Interviewer: What is the starting design, and how does it sit on its target, D-ribose pyranase from Aeromonas salmonicida?

The target sequence is: MKRGVLLNAPLSALVAQMGHTDEITVCDAGLPIPAGPERIDLALMAGTPNLQTVLKALLTDLVVEKVIMASEIKLISPDTHQALLDQIETHSLEQGKPIAIEYCLHEEFKTRSRQSKAIVRSGEITPYANLILCAGVAF

The starting nanobody is: DVQLVESGGGVVQPGGSLRLSCVASGYTSSIYSMGWYRQAPGKEREKVAHILSSGKITYADSAKGRFTISRDESKNTVYLQMNSLRPEDTAAYYCRALDNSRGVSYWGQGTLVTVSS

The predicted pose of the binder on its target:
């Protein structure tokens, strides 16, 4: 079997193909997914897998230089927002490089997600629990 | 720009204690964390302890149980209390601040800790 945290074949292939500045959207169960980006649907049932679990798996093998979230998450889903910040800050320490955190309105977030290489759908049901990962370089 | 100034390094015998301080000055953002790193001669710099913007603390395995990190937000100061010091703790100790709103990090100049008889 594959060693390590990330076992999913489509996600493993996606991470291996990421170039500098390429983007991945990781989304809740309800985010509209446009044509264009590869759709990777991991949602099994409501809540499973949650966003943080999908993010943990992706971050194990990905250098990230920037994360984008909808600003609405701060007020509407503050506990989830803080958990994602902790996860991003922890990854910043692990990879040895800082990660910029940007916010935009949810409507702008949806427009931006059209540029992603892939959109990874989780079973997350918390409002505005979506983020765009912008790939960095290891060197 | 943020400036970081470490203090509290010195020479101490095995089993002794030191308290390091790091004062941050200048602009800071809302997503701002601080920590301590160290570099022994011939080795790579390694994390010792870090406080996230939420107040969550992480320690390296080598520091756990002997070192305590704390922060005084009113003074923009982070501390590292080092107890039960060993010769292998000999290193330059660096303060680091991460500004994750801007995606930048800052380093202090370092303070030397020497643990020897």
């Amino acid at each position: 079997m594959k060693r390590g945290v990330l076992l999913n074949a489509p996600l493993s292939a996606l991470v291996a193909q990421m170039g500098h500045t390429d983007e991945i959207t990781v989304c809740d169960a309800g985010l509209p997914i446009p044509a264009g980006p590869e759709r990777i649907d991991l949602a099994l049932m409501a809540g499973t897998p949650n966003l943080q679990t999908v993010l943990k798996a992706l971050l194990t093998d990905l250098v990230v230089e920037k994360v984008i979230m909808a600003s609405e998450i701060k007020l509407i889903s503050p506990d989830t927002h803080q958990a994602l910040l902790d996860q991003i800050e922890t990854h910043s320490l692990e990879q040895g490089k800082p990660i910029a955190i940007e916010y935009c309105l949810h409507e702008e977030f949806k427009t931006r997600s059209r540029q992603s290489k892939a959109i990874v759908r989780s079973g997350e049901i918390t409002p505005y629990a979506n983020l765009i990962l912008c790939a960095g370089v290891a060197f | 720009d943020v400036q970081l100034v470490e203090s509290g390094g010195g020479v101490v015998q095995p089993g002794g204690s030191l308290r390091l301080s790091c004062v941050a000055s200048g602009y800071t953002s809302s997503i701002y964390s601080m920590g301590w790193y160290r570099q022994a001669p011939g080795k790579e710099r390694e994390k010792v302890a870090h406080i996230l913007s939420s107040g969550k603390i992480t320690y390296a395995d080598s520091a756990k149980g002997r070192f305590t990190i704390s922060r005084d937000e009113s003074k923009n100061t982070v501390y590292l209390q080092m107890n039960s010091l060993r010769p292998e703790d000999t290193a330059a100790y660096y303060c680091r601040a991460l500004d994750n709103s801007r995606g930048v990090s800052y380093w202090g100049q370092g303070t030397l800790v020497t643990v020897s008889s």

Designer: It lies against a target helix and the neighbouring loop and strand. All structures and effects on binding here are a model's predictions, presumably reasonable but not measured. Numbering runs sequentially along each chain, not by an antibody scheme.

The binder's CDR2 loop covers the helix. Its His50 rests on target Leu93, and its Leu52 against target Asp86 and Glu89. Its Ser53 hydrogen-bonds to Glu89 through both backbone and side chain, while its Ser54 hydrogen-bonds to Asp86 and meets target Gln82. In CDR3, Leu98 sits on target Pro98. The binder's Asn100 hydrogen-bonds to the backbone of target Ile99 and lies against target Ile101, pairing with it backbone to backbone.

Interviewer: What does G103W in CDR3 do?

Designer: It is predicted to weaken binding greatly. The binder's Gly103 only grazes target Pro98, Ile99 and Ala100, and with tryptophan the nanobody cannot be placed reliably. There may be too little room for a large ring.

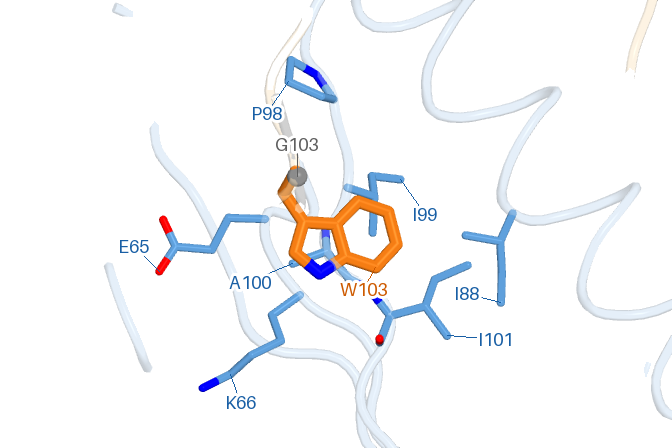
G103W laid onto the earlier design's pose, with the old side chain gray, the new one orange, and target residues including Pro98, Ile99 and Ala100 blue. Here and below, any dashes link polar atoms that lie close in one sampled model; a bond that most other predictions lack is treated as absent in the text.

Interviewer: And R96K, at the base of CDR3?

Designer: That variant is expected to be a weaker binder. Arginine brushes target Gly96 and Pro98, whereas lysine keeps no consistent contact. Both are positive, so arginine's reach or flat tip may be what matters.

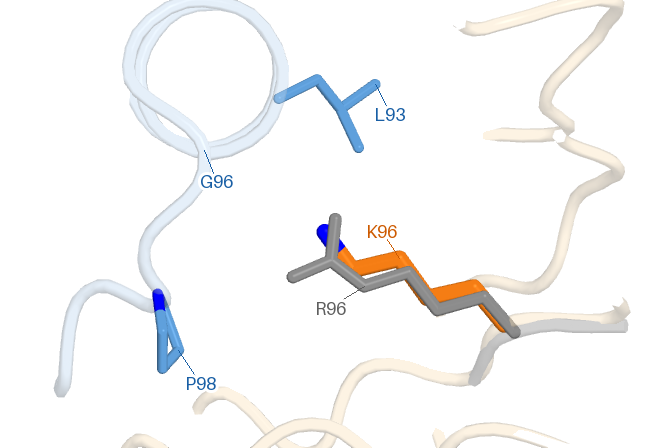
R96K with target Leu93, Gly96 and Pro98.

Interviewer: How does G103P fare?

Designer: It is far inferior by the score. Glycine's light contact with target Pro98 through Ala100 gives way to an uncertain binding arrangement. Taken with the tryptophan result, this suggests the loop needs glycine's small size or backbone freedom.

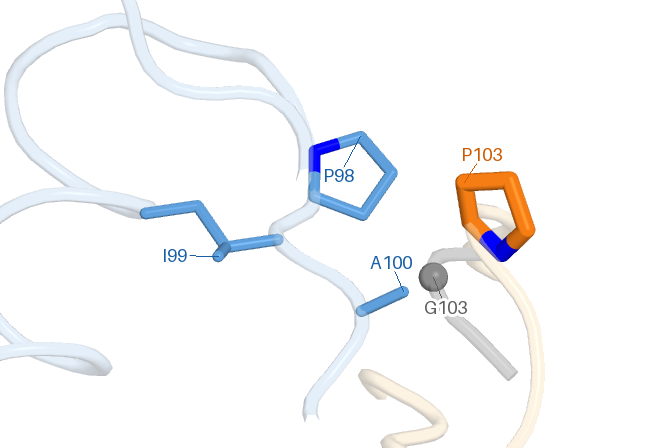
G103P beside target Pro98, Ile99 and Ala100.

Interviewer: What about L52Y in CDR2?

Designer: A much weaker binder is expected. Leucine fits against target Asp86 and Glu89, but tyrosine yields no dependable pose. Its longer, rigid ring may not fit so close to the helix.

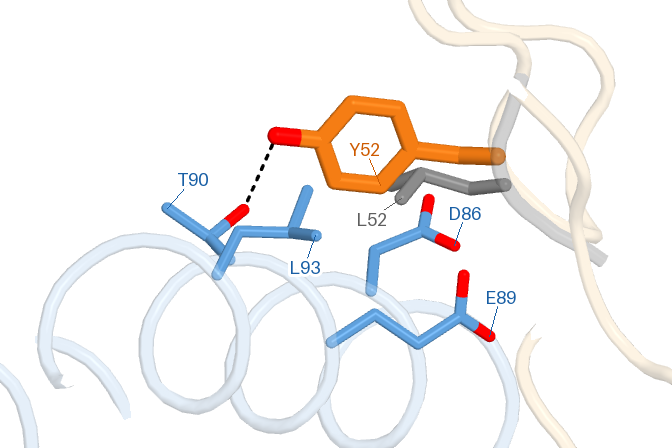
L52Y with target Asp86, Glu89, Thr90 and Leu93.

Interviewer: What happens with I31N in CDR1?

Designer: The mutation is predicted to weaken binding sharply. Isoleucine lightly touches target Glu89, Ile101 and Tyr103, and asparagine holds no lasting contact. I infer that even a little nonpolar cover over the latter two is useful.

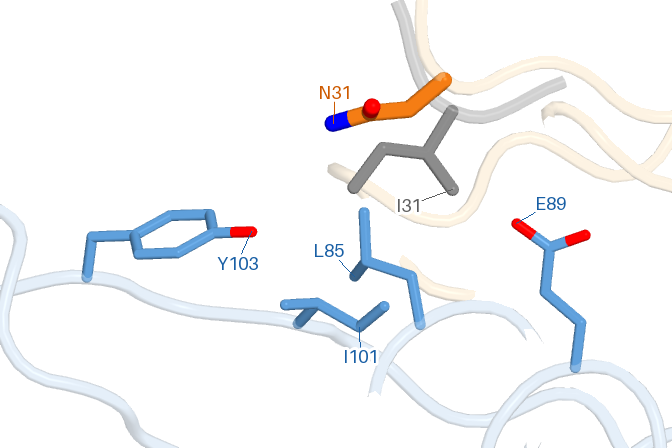
I31N near target Leu85, Glu89, Ile101 and Tyr103.

Interviewer: And S33R, in the same loop?

Designer: By the score, it is far inferior. Serine just reaches target Glu89, and with arginine the nanobody's placement becomes unreliable. Opposite charges might seem attractive, but arginine is probably too bulky here.

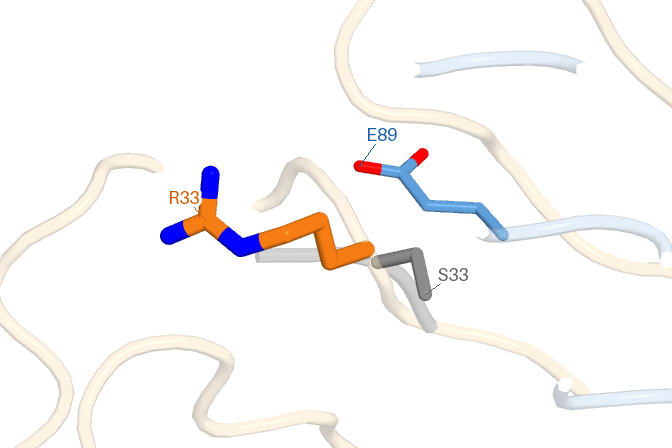
S33R beside target Glu89.

Interviewer: What does S54R do in CDR2?

Designer: It is predicted to weaken binding substantially. Arginine stays against target Gln82 and replaces serine's hydrogen bond to target Asp86 with a salt bridge. The pose shifts, bringing binder Ser33, His50 and Lys56 against target Glu89, Glu94 and Asp86, respectively. However, binder Asn100 loses its packing and backbone pairing with target Ile101. That loss at the strand plausibly outweighs the gains.

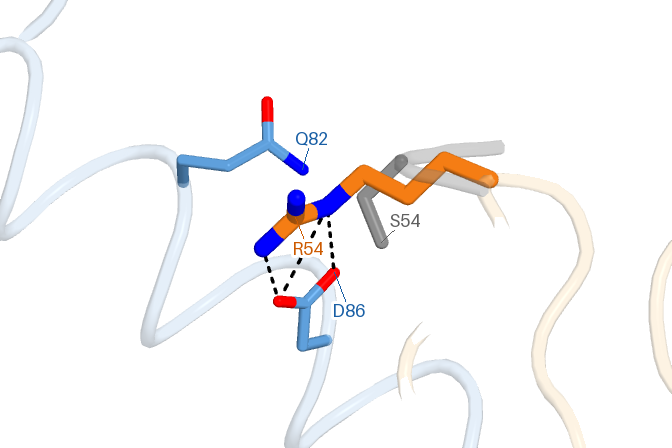
S54R with target Gln82 and Asp86.

Interviewer: How about V104W in CDR3?

Designer: This variant is expected to be a much weaker binder. Valine and tryptophan both merely skim target Pro98, so the contacts don't explain the drop.

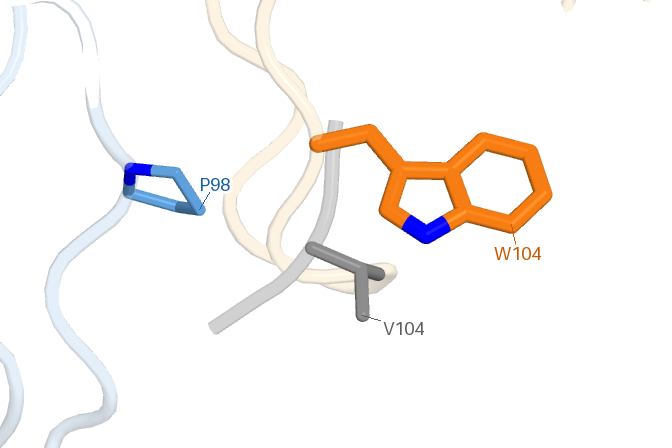
V104W next to target Pro98.

Interviewer: What comes of H50M in CDR2?

Designer: It is inferior by the score. Methionine still rests on target Leu93, and binder Tyr32 gains contact with target Glu89. The cause is unclear, though histidine's ring may suit the space better than a flexible chain.

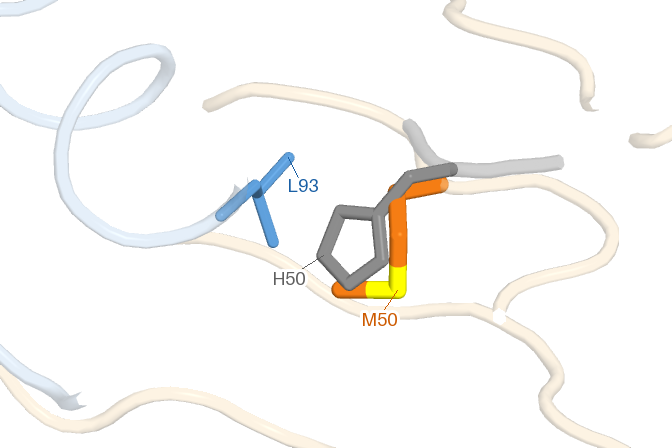
H50M beside target Leu93.

Interviewer: And L98Q in CDR3?

Designer: That is predicted to weaken binding. Leucine's packing against target Pro98 is exchanged for a hydrogen bond to target Ser92. A polar bond, which competes with water, apparently doesn't repay the lost nonpolar contact.

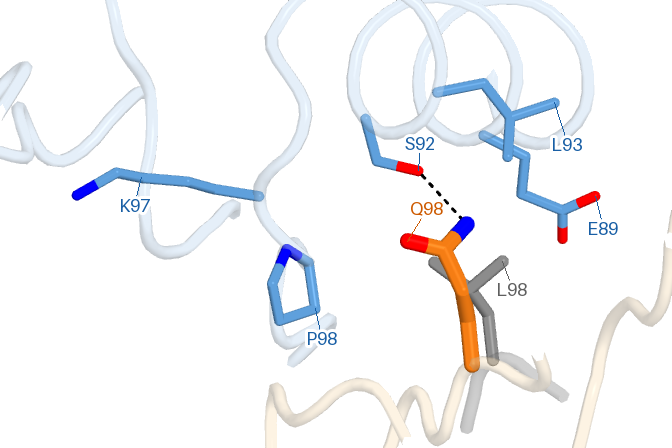
L98Q with target residues including Ser92, Leu93 and Pro98.

Interviewer: How does H50D compare with the working design?

Designer: It is expected to be a far weaker binder than the working design, which is still the starting sequence. Aspartate keeps histidine's contact with target Leu93, but a negative charge against a hydrophobic side chain is probably costly. That could explain a larger penalty than methionine's.

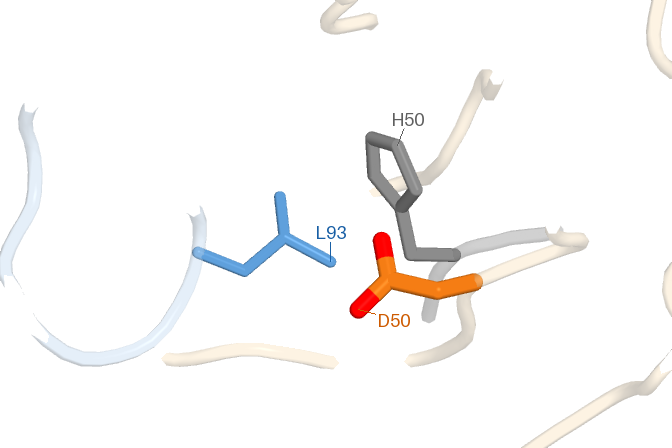
H50D next to target Leu93.

Interviewer: What about S105D in CDR3?

Designer: It is predicted to strengthen binding, and it enters the working design. Serine and aspartate both only brush target Pro98, so the contacts leave the gain unexplained.

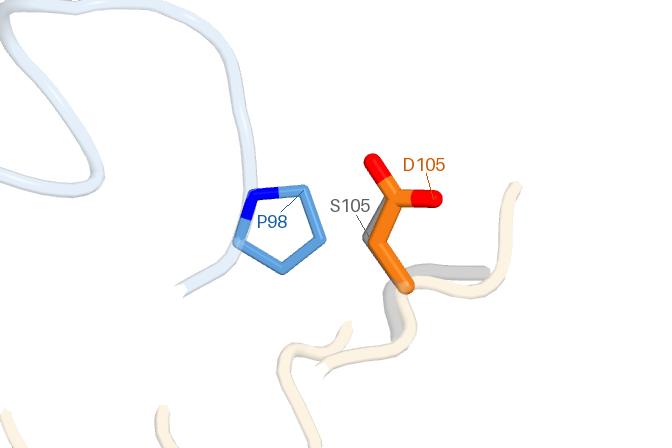
S105D beside target Pro98.

Interviewer: What does L98Y do on that background?

Designer: It is far inferior by the score. Leucine sits on target Pro98, whereas the tyrosine variant has no trustworthy placement. The space between the target's helix and loop may be too tight for an aromatic ring.

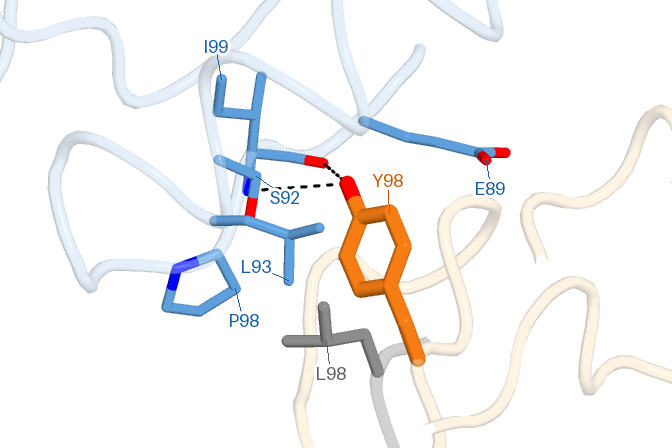
L98Y with target Glu89, Ser92, Leu93, Pro98 and Ile99.

Interviewer: And S53R in CDR2?

Designer: A weaker binder is expected. Serine's backbone and side-chain hydrogen bonds to target Glu89 disappear, and arginine finds no stable partner. Binder Ser54 also loses contact with target Gln82. The glutamate seems to favor a short, well-placed donor over a long, positive one.

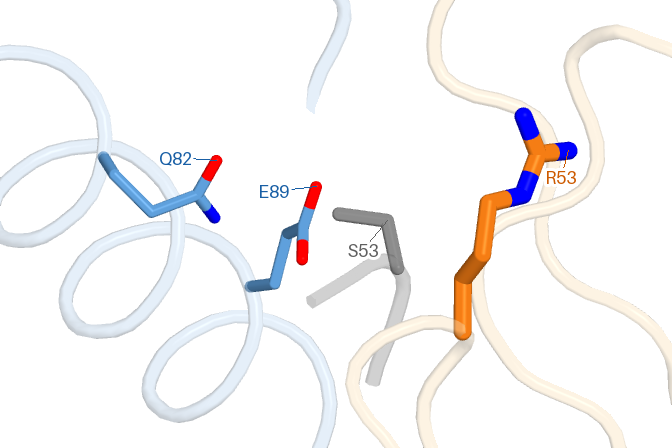
S53R near target Gln82 and Glu89.

Interviewer: How does L98K fare?

Designer: It is predicted to weaken binding greatly. Leucine's contact with target Pro98 again gives way to an uncertain pose. Glutamine, tyrosine and lysine together suggest that this position needs both leucine's nonpolar character and its moderate size.

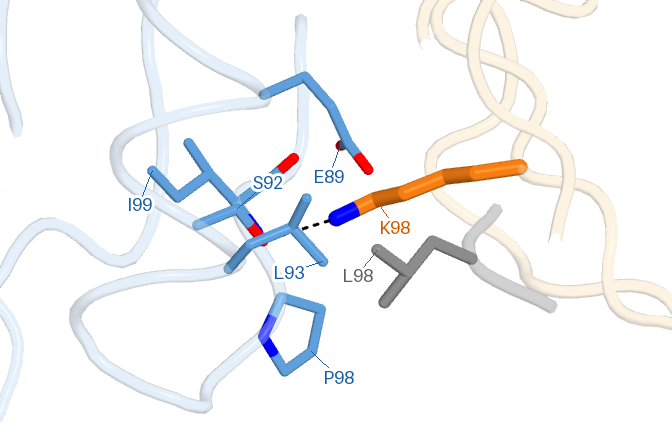
L98K among target Glu89, Ser92, Leu93, Pro98 and Ile99.

Interviewer: What happens with T58L in CDR2?

Designer: The variant is superior by the score, so T58L joins S105D in the working design. Threonine grazes target Leu93, while leucine lightly reaches target Thr90 as well. Extra nonpolar cover on the helix may help, though these contacts are thin evidence.

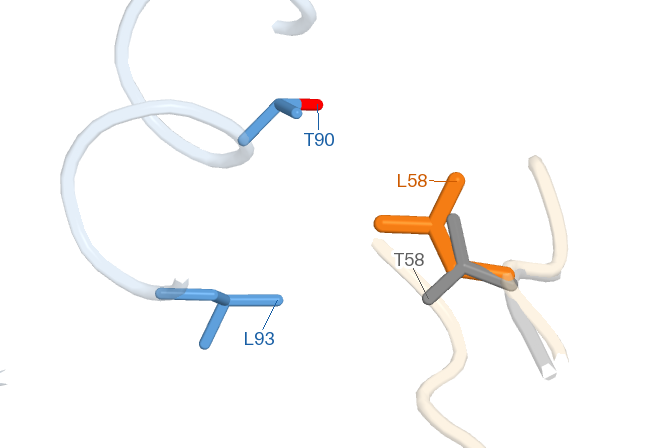
T58L with target Thr90 and Leu93.

Interviewer: And N100Y in CDR3?

Designer: It is expected to be a stronger binder, and the mutation is kept. Asparagine's hydrogen bond to the backbone of target Ile99 is lost, but tyrosine retains the packing and backbone pairing with target Ile101 and also lies against target Glu89. The ring probably helps by spanning strand and helix while the backbone stays anchored.

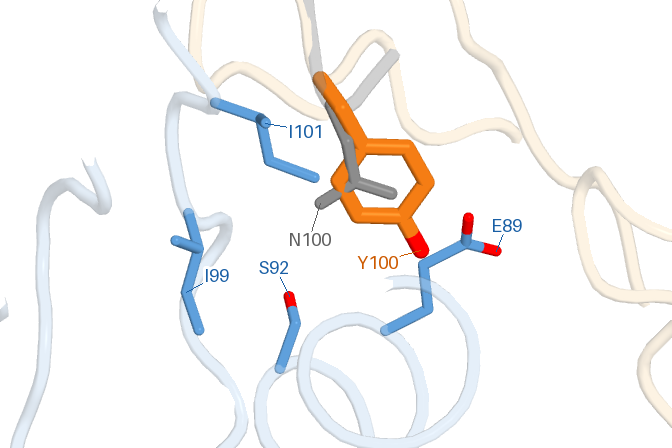
N100Y with target Glu89, Ser92, Ile99 and Ile101.

Interviewer: Which design is best overall?

Designer: The one carrying S105D/T58L/N100Y, which is predicted to bind far more strongly than the start.

Its sequence is: DVQLVESGGGVVQPGGSLRLSCVASGYTSSIYSMGWYRQAPGKEREKVAHILSSGKILYADSAKGRFTISRDESKNTVYLQMNSLRPEDTAAYYCRALDYSRGVDYWGQGTLVTVSS

Its interface is modelled with confidence and retains the original CDR2 packing and hydrogen bonds. Binder Ile31 now sits against target Tyr103, binder Leu98 against target Leu93 as well as Pro98, and binder Asp105 against that same proline. These closer contacts can't be assigned to any single mutation.

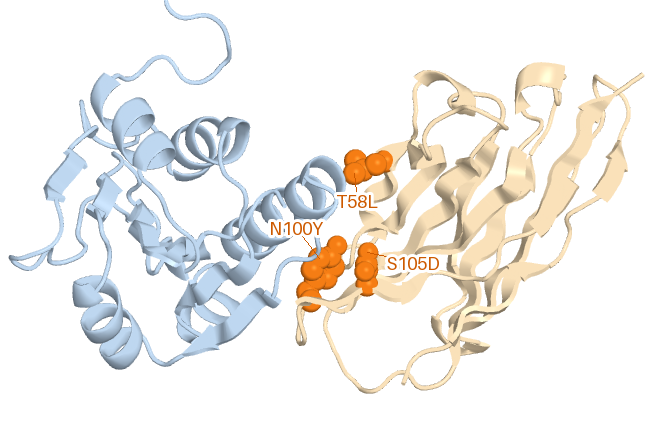
The whole final complex, with the target pale blue, the binder pale orange, and the side chains of S105D/T58L/N100Y as orange spheres.

Interviewer: So what does this target want from a binder?

Designer: The predictions favor holding the helix and the adjacent strand together. On the helix, that means small hydrogen-bonding residues at binder positions 53 and 54 for target Glu89 and Asp86, leucine at 52, and histidine at 50 against target Leu93. Toward the loop and strand, they favor binder Leu98 on target Pro98, nonpolar Ile31 by target Tyr103, and a tyrosine at binder position 100 that keeps the backbone pairing with target Ile101. Elsewhere in the binder, Leu58 and Asp105 are preferred, and Arg96, Gly103 and Val104 are worth keeping despite their light contacts.

They disfavor arginine at binder positions 33, 53 and 54, however inviting the acidic helix looks. They also argue against large rings at 52, 98, 103 and 104, proline at 103, methionine or aspartate at 50, and polar replacements at 31 and 98. New contacts on the helix appear to be a poor trade when they cost the hold on the strand.